The starting design is an 88-residue minibinder of three helices, lying across both helical and strand surfaces of its target, the putative PTS system glucose-specific enzyme IIB component of Mycoplasmopsis synoviae. All structures and binding changes described here are computational predictions, not experimental observations.

Target sequence: MLKIRLKKILLILFTLGFIYRKWDKALEKKENTVYQSAKLPFDFKELLLYLGGPENLKSLEKTTSRVLVFFEDKSLIDQNKLMSLKGINGIFFKSDSIALVLGEYTQVTYDKLLEQKHESK

Starting binder: SALAEFVLDVMEGNLNLIDEISDLISKDKMGLSEKEKKNTRKELDKIFKQVSSANMKMEEQDFDEEQLIKMLQYVMRIFAKLMKIKNQ

Predicted starting complex, target first:
Amino acid sequence: MLKIRLKKILLILFTLGFIYRKWDKALEKKENTVYQSAKLPFDFKELLLYLGGPENLKSLEKTTSRVLVFFEDKSLIDQNKLMSLKGINGIFFKSDSIALVLGEYTQVTYDKLLEQKHESK
Amino acid sequence: SALAEFVLDVMEGNLNLIDEISDLISKDKMGLSEKEKKNTRKELDKIFKQVSSANMKMEEQDFDEEQLIKMLQYVMRIFAKLMKIKNQ
């Protein structure tokens, strides 16, 4: 039984080597060529508060639909309040980051967060 | 754990693939009728909610190794489904 599980895990890991290469290529930032709103659908001060403030913003990345916030301290993030903001269609956690699914609001949110990160130094 | 980190990487890969398919539909690169585009977008939204729900379950509780392997199998089936949608 354990050897059968290990063989399944090894098969999955082999196929994931292929998938990982595809993900790495897909994780490259793409220039946004679709409509982006110039207006925020929520109070930016609330977003920043729920992310733990500007000092909690270690680094930022974006995709076409998501802003990735790499945080200093996960305990400062209020995920329930983030989910309550208009225009956030979902959130996605990794161990050291949170992704905000923002769609057309991705660029304006990224720009404002980046501005705050620079001002806090 | 390394296994948990890998599961999260697969989930993120699924989100990236959803974005790619959505972009292809918007650029009319999949040869779909307007009805097929609408149905595909509905299916992508359903899949997004499945990935999001699985991510939140992992955030809310500590998964042991057996649970992580089952989750990995689940998100790999989602990846396969997304690849089928992309290559239709």

Helix 1 makes the most extensive contact. Its Asp9 and Glu12 form salt bridges with target Lys94, its Met11 and Leu15 rest against target Phe92, and its Asn16 and Asp19 engage target Arg66. Helix 2 meets the target's strands at Phe92, Phe93 and Val101, while helix 3 leans on the target helix bearing Leu16 and Ile19. Each variant is compared with its parent, the best design up to that point.

The first variant combines Glu12→Gln and Asn16→Gln and is predicted to be strongly deleterious. In the parent, Glu12 lies against target Phe92 and pairs with Lys94, while binder Asn16 hydrogen-bonds to target Arg66. The variant cannot be placed reliably on the target. Removing a charge or lengthening an amide could upset these polar links, but the two effects cannot be separated.

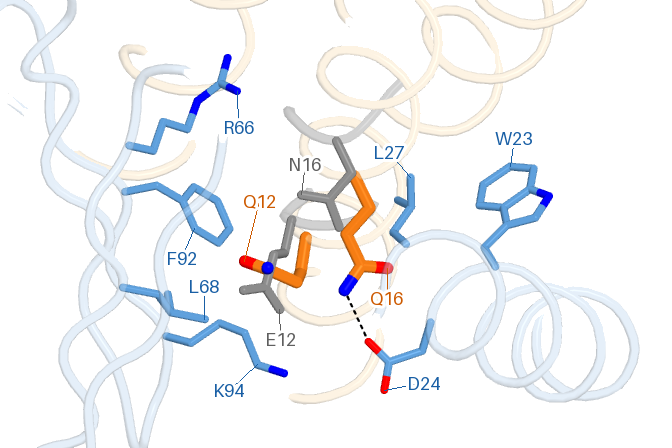
Glu12→Gln and Asn16→Gln near target Arg66, Phe92 and Lys94, with old side chains gray, new ones orange and target residues blue. Only one of the repeated predictions is pictured each time, with dashes for its possible hydrogen bonds; only those that persist from model to model count as bonds in the text.

Gln73→Ser, in helix 3, is predicted to be neutral. Neither side chain keeps a lasting contact with the target, so shortening it probably gives up little. The starting design remains the parent.

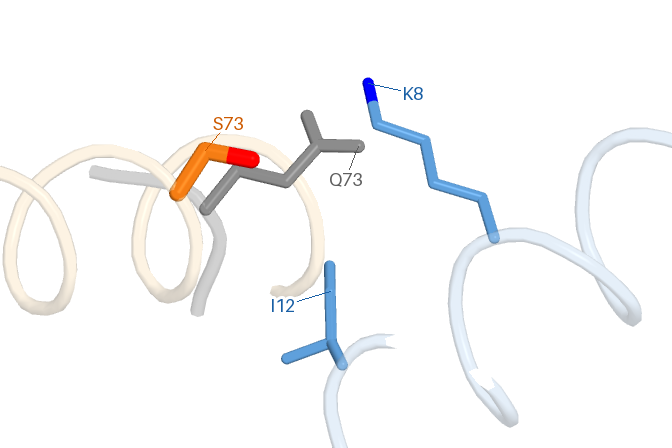
Gln73→Ser, with target Lys8 and Ile12.

Together, Phe48→Gln and Phe79→Arg are expected to enhance affinity greatly. In helix 2, Gln48 touches target Val101 as the phenylalanine did. In helix 3, Arg79 gives up the ring's contact with target Ile19 and finds no steady partner. The binder shifts, bringing its Met56 against target Gln79 and ending an approach of like charges between its Lys86 and target Lys22, though the hydrogen bond from its Glu5 to target Ser95 is lost. The benefit may come from this repositioning, and neither mutation can be credited alone. Both are carried forward.

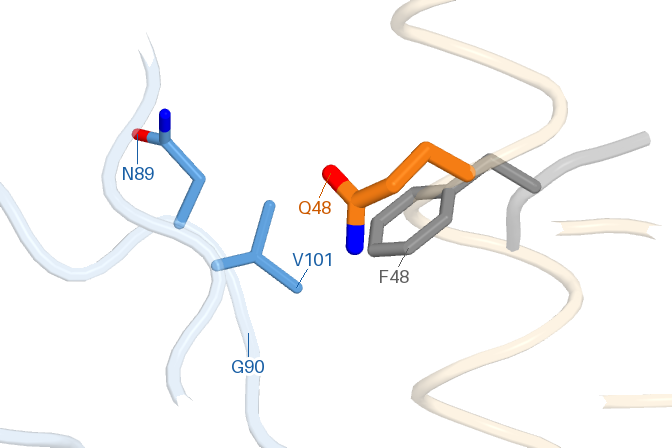
Phe48→Gln beside target Asn89, Gly90 and Val101.

On this new parent, Asn16→Ser is expected to reduce affinity. Serine still hydrogen-bonds to target Arg66, but the binder sits differently. The shorter side chain may keep that bond only at some cost to the surrounding fit, and Asn16 is retained.

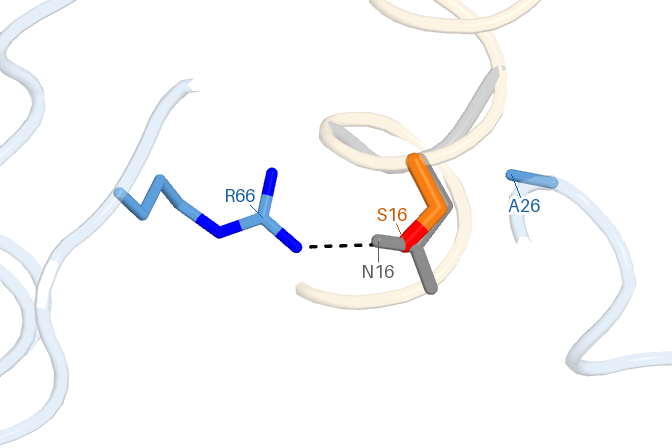
Asn16→Ser near target Ala26 and Arg66, with the old binder laid onto the new pose.

Ser52→Leu is predicted to stabilize the complex. The serine, in helix 2, only grazes target Gly90, Ile91 and Val101, whereas leucine nestles against Phe92 and Val101. A larger aliphatic side chain plausibly covers nonpolar strand surface that serine leaves open. The binder moves again: its Phe6 gains target Gly17 and Tyr20, and its Asp23 hydrogen-bonds to target Thr33, while its Gln48 and Met56 leave target Val101 and Gln79, respectively. This variant becomes the parent.

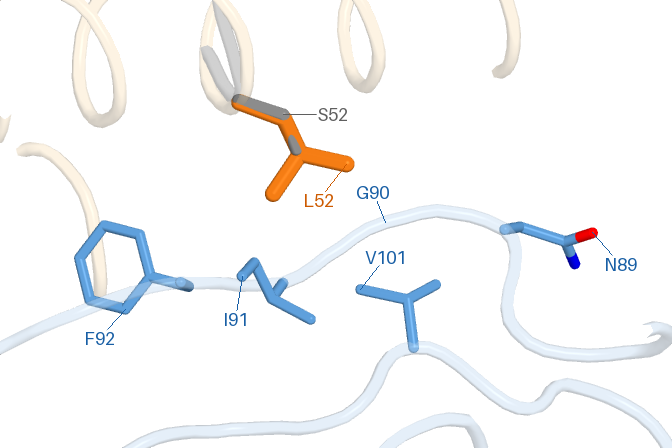
Ser52→Leu with target Gly90, Ile91, Phe92 and Val101, the old binder superimposed on the new pose.

For Leu3→Phe with Glu12→Ile, the predicted effect is strongly negative. Ile12 still touches target Phe92 but loses both the packing and the salt bridge with Lys94. Position 3 exchanges target Leu13 for Lys8 and Ile12, and nearby binder Phe6 slips off target Gly17 and Tyr20. The missing charge is a likely cause, consistent with the earlier variant containing Gln12, although the rearranged start of helix 1 may also contribute. Neither mutation is kept.

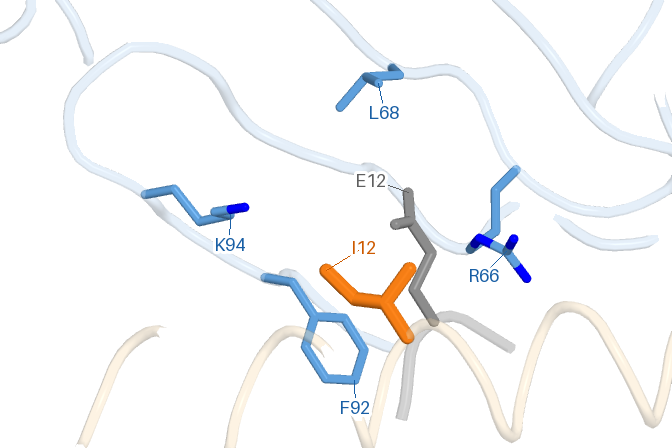
Glu12→Ile amid target Arg66, Leu68, Phe92 and Lys94.

Pairing Glu59→Ile with Arg79→Tyr is expected to leave affinity about the same. Ile59 preserves contact with target Phe93 but loses the salt bridge to Lys74. Binder Arg79, which in the current parent lies along target Tyr20 and Trp23, gives way to a tyrosine that meets target Phe18. Either the lost interactions matter little or the changes offset each other, and the parent stands.

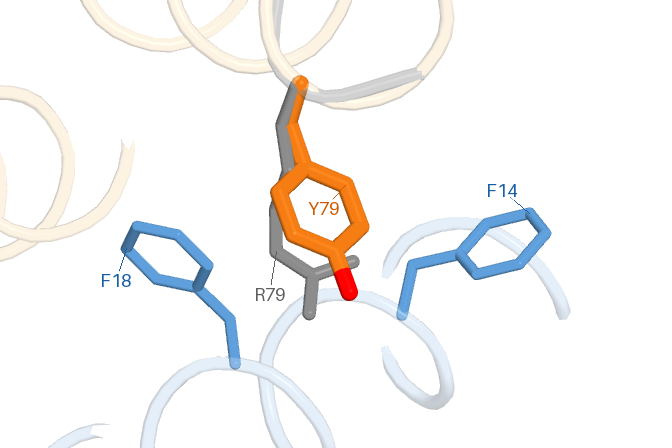
Arg79→Tyr with target Phe14 and Phe18, the old binder overlaid on the new pose.

Leu17→Ile and Glu20→Tyr are jointly predicted to be neutral and are not adopted. Binder Leu17 only brushes target Leu27, while isoleucine reaches target Trp23. Binder Tyr20 loses the glutamate's contact with Leu27, and the backbone hydrogen bond from binder Leu15 to target Arg66 disappears. Gains and losses may roughly cancel.

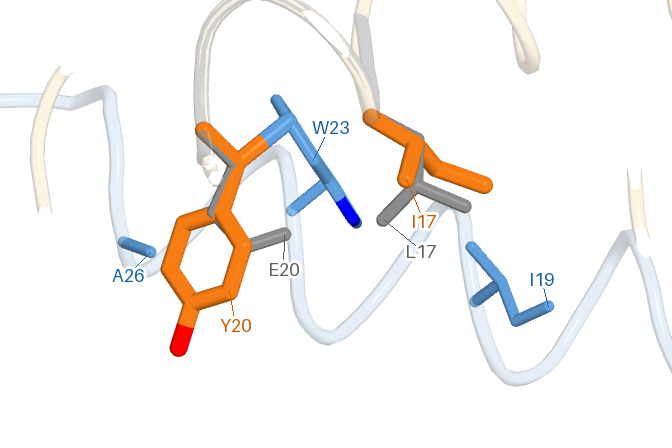
Leu17→Ile and Glu20→Tyr with target Ile19, Trp23 and Ala26, the old binder laid onto the new pose.

Leu52→Tyr is predicted to destabilize the complex severely. Tyrosine keeps contact with target Val101 but touches Gly90 in place of Phe92. Set beside serine and leucine, this suggests a site selective for size and shape: serine is too small, and the long, rigid phenol fits poorly where leucine spans two nonpolar partners. Leu52 stays.

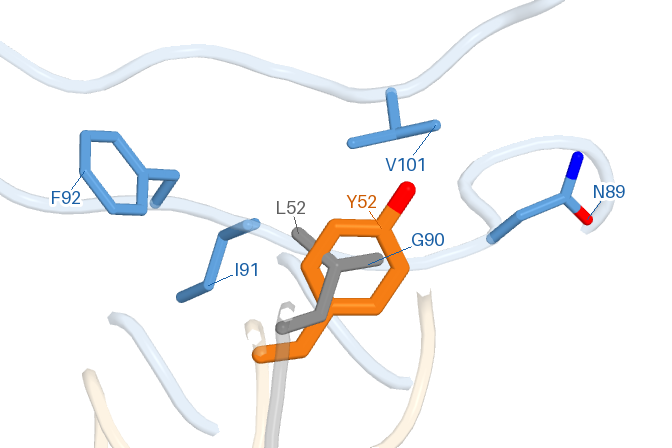
Leu52→Tyr beside target Gly90, Phe92 and Val101.

Taken alone, Glu20→Tyr is expected neither to help nor to hurt. Here the tyrosine rests on target Leu27 just as glutamate does, suggesting that this contact has no need of a negative charge. The parent is unchanged.

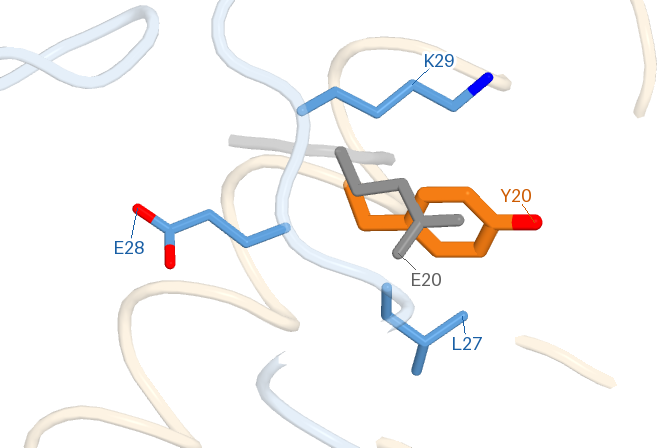
Glu20→Tyr near target Leu27, Glu28 and Lys29.

The predicted effect of Glu59→Gln is negligible, and it is not carried forward. A hydrogen bond replaces the salt bridge to target Lys74, and contact with Phe93 persists. Glutamate, glutamine and isoleucine all reach that ring in designs that fare alike, so the charge appears dispensable.

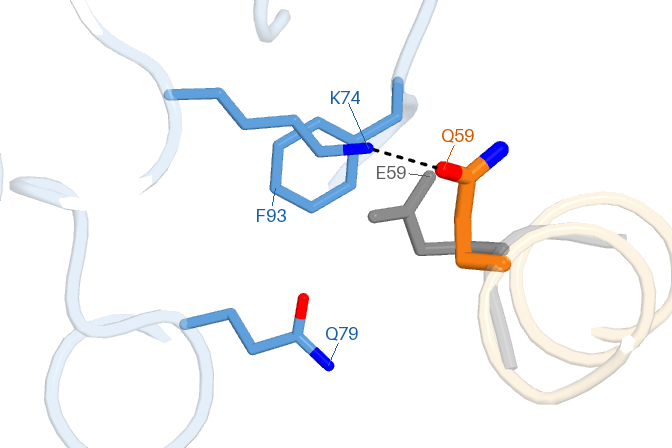
Glu59→Gln with target Lys74, Gln79 and Phe93.

A variant carrying Asp23→Ile and Lys46→Phe is predicted to bind about as well as the parent, which is retained. Binder position 23 trades a hydrogen bond to target Thr33 for nonpolar contact with Thr64, perhaps an even exchange between two loops. Position 46 has no stable partner on the target with either side chain.

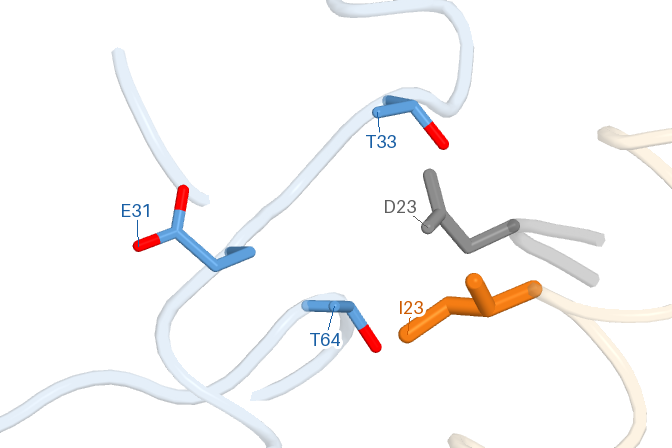
Asp23→Ile among target Glu31, Thr33 and Thr64.

Phe6→Leu is predicted to be neutral. The parent's ring touches target Leu13, Leu16, Gly17 and Tyr20, whereas leucine meets only Thr15. The contacts do not explain why giving up so broad a patch costs so little. Phe6 remains.

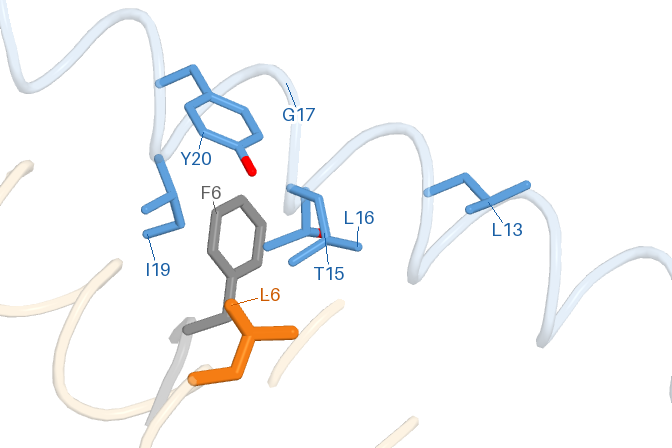
Phe6→Leu alongside target Leu13, Thr15, Leu16, Gly17 and Tyr20.

Combining Glu12→Asp with Glu20→Arg is expected to hurt. Asp12 keeps the salt bridge to target Lys94 and the contact with Phe92, and even adds a bridge to Arg66, but it no longer packs along Lys94. Binder Arg20 leaves target Leu27 for Lys30, placing two positive charges together, and binder Asp23 and Lys27 lose target Thr33. Repulsion, the shorter acid or both could be responsible, and the pair is dropped.

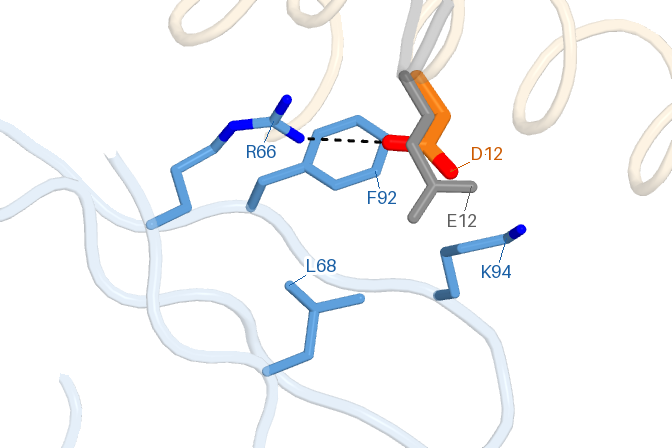
Glu12→Asp with target Arg66, Leu68, Phe92 and Lys94.

Asp19→Gln with Leu72→Tyr is predicted to be deleterious. In the parent, Asp19 hydrogen-bonds to target Thr63 and Ser65 and forms a salt bridge with Arg66. Glutamine bonds to Thr63, Thr64 and Ser65 but cannot supply the ion pair. Since binder position 72 has no steady contact before or after, the lost charge is the likelier cause, with added hydrogen bonds apparently a poor substitute. The parent is kept.

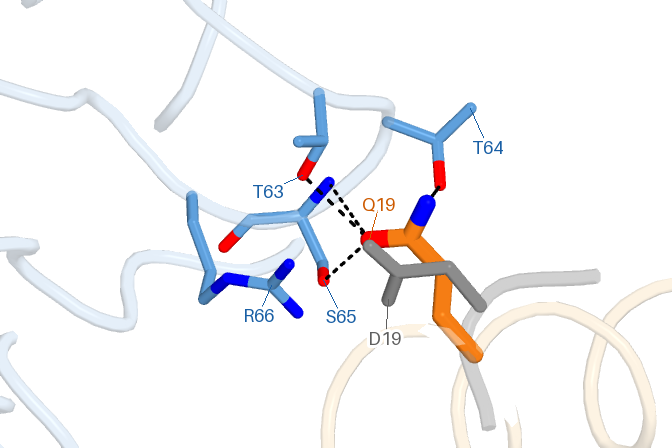
Asp19→Gln beside target Thr63, Thr64, Ser65 and Arg66.

Leu15→Asp is expected to reduce affinity sharply and is set aside. The leucine lies against target Arg66 and Phe92, and its backbone hydrogen-bonds to Arg66. With aspartate, no dependable binding arrangement emerges. Despite the nearby positive charge, this position seems to need a nonpolar side chain, probably because stripping water from a carboxylate beside an aromatic ring is costly.

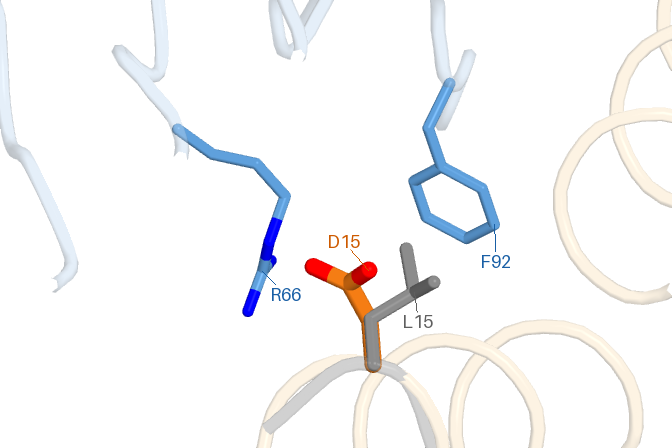
Leu15→Asp with target Arg66 and Phe92, the variant laid onto the parent's pose.

Asp19→Val and Arg79→Val together are predicted to destabilize the complex greatly. Val19 merely skims target Thr64, Ser65 and Arg66, with none of aspartate's polar bonds, and Val79 loses target Tyr20 and Trp23. The binder shifts, and its Leu15 backbone lets go of Arg66. This agrees with a need for an acid at position 19, though the loss at 79 may add to the damage. Neither mutation is adopted.

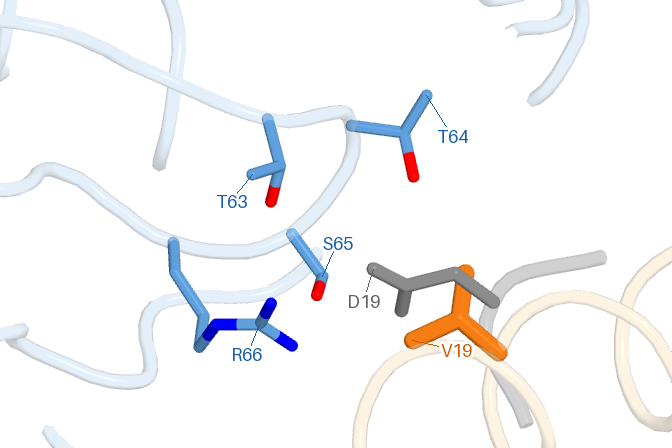
Asp19→Val near target Thr63, Thr64, Ser65 and Arg66.

The best design of the series carries Phe48→Gln, Ser52→Leu and Phe79→Arg. Its interface is modelled with confidence, and it is predicted to bind far better than the starting design.

Final binder: SALAEFVLDVMEGNLNLIDEISDLISKDKMGLSEKEKKNTRKELDKIQKQVLSANMKMEEQDFDEEQLIKMLQYVMRIRAKLMKIKNQ

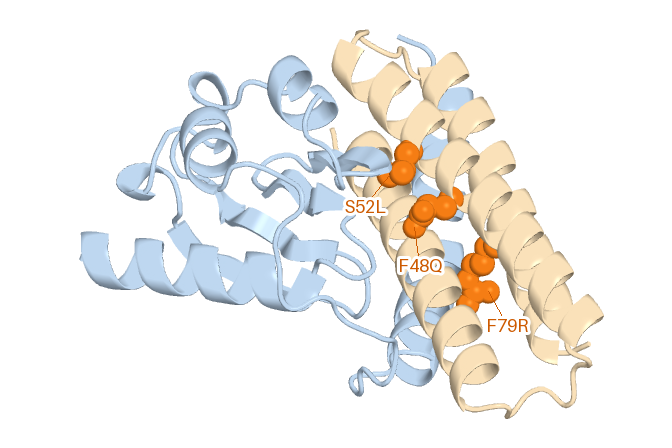
The final complex, with the target pale blue, the binder pale orange and side chains that differ from the start as orange spheres.

The predictions favor a binder that covers target Phe92 with fitted nonpolar side chains and meets the flanking Arg66 and Lys94 with acids and hydrogen bonds. Single mutations support leucine at binder positions 15 and 52, and asparagine over serine at 16. Glutamate at 12 and aspartate at 19 also appear important, although that evidence comes from paired mutations. Gln48 and Arg79 are favored as a pair over two phenylalanines, while binder positions 6, 23, 59 and 73 tolerate the replacements tried, and 20 accepts tyrosine. The changes to avoid are an acid at 15, serine or tyrosine at 52, loss of the negative charge at 12 or 19 and, more tentatively, a positive charge beside target Lys30.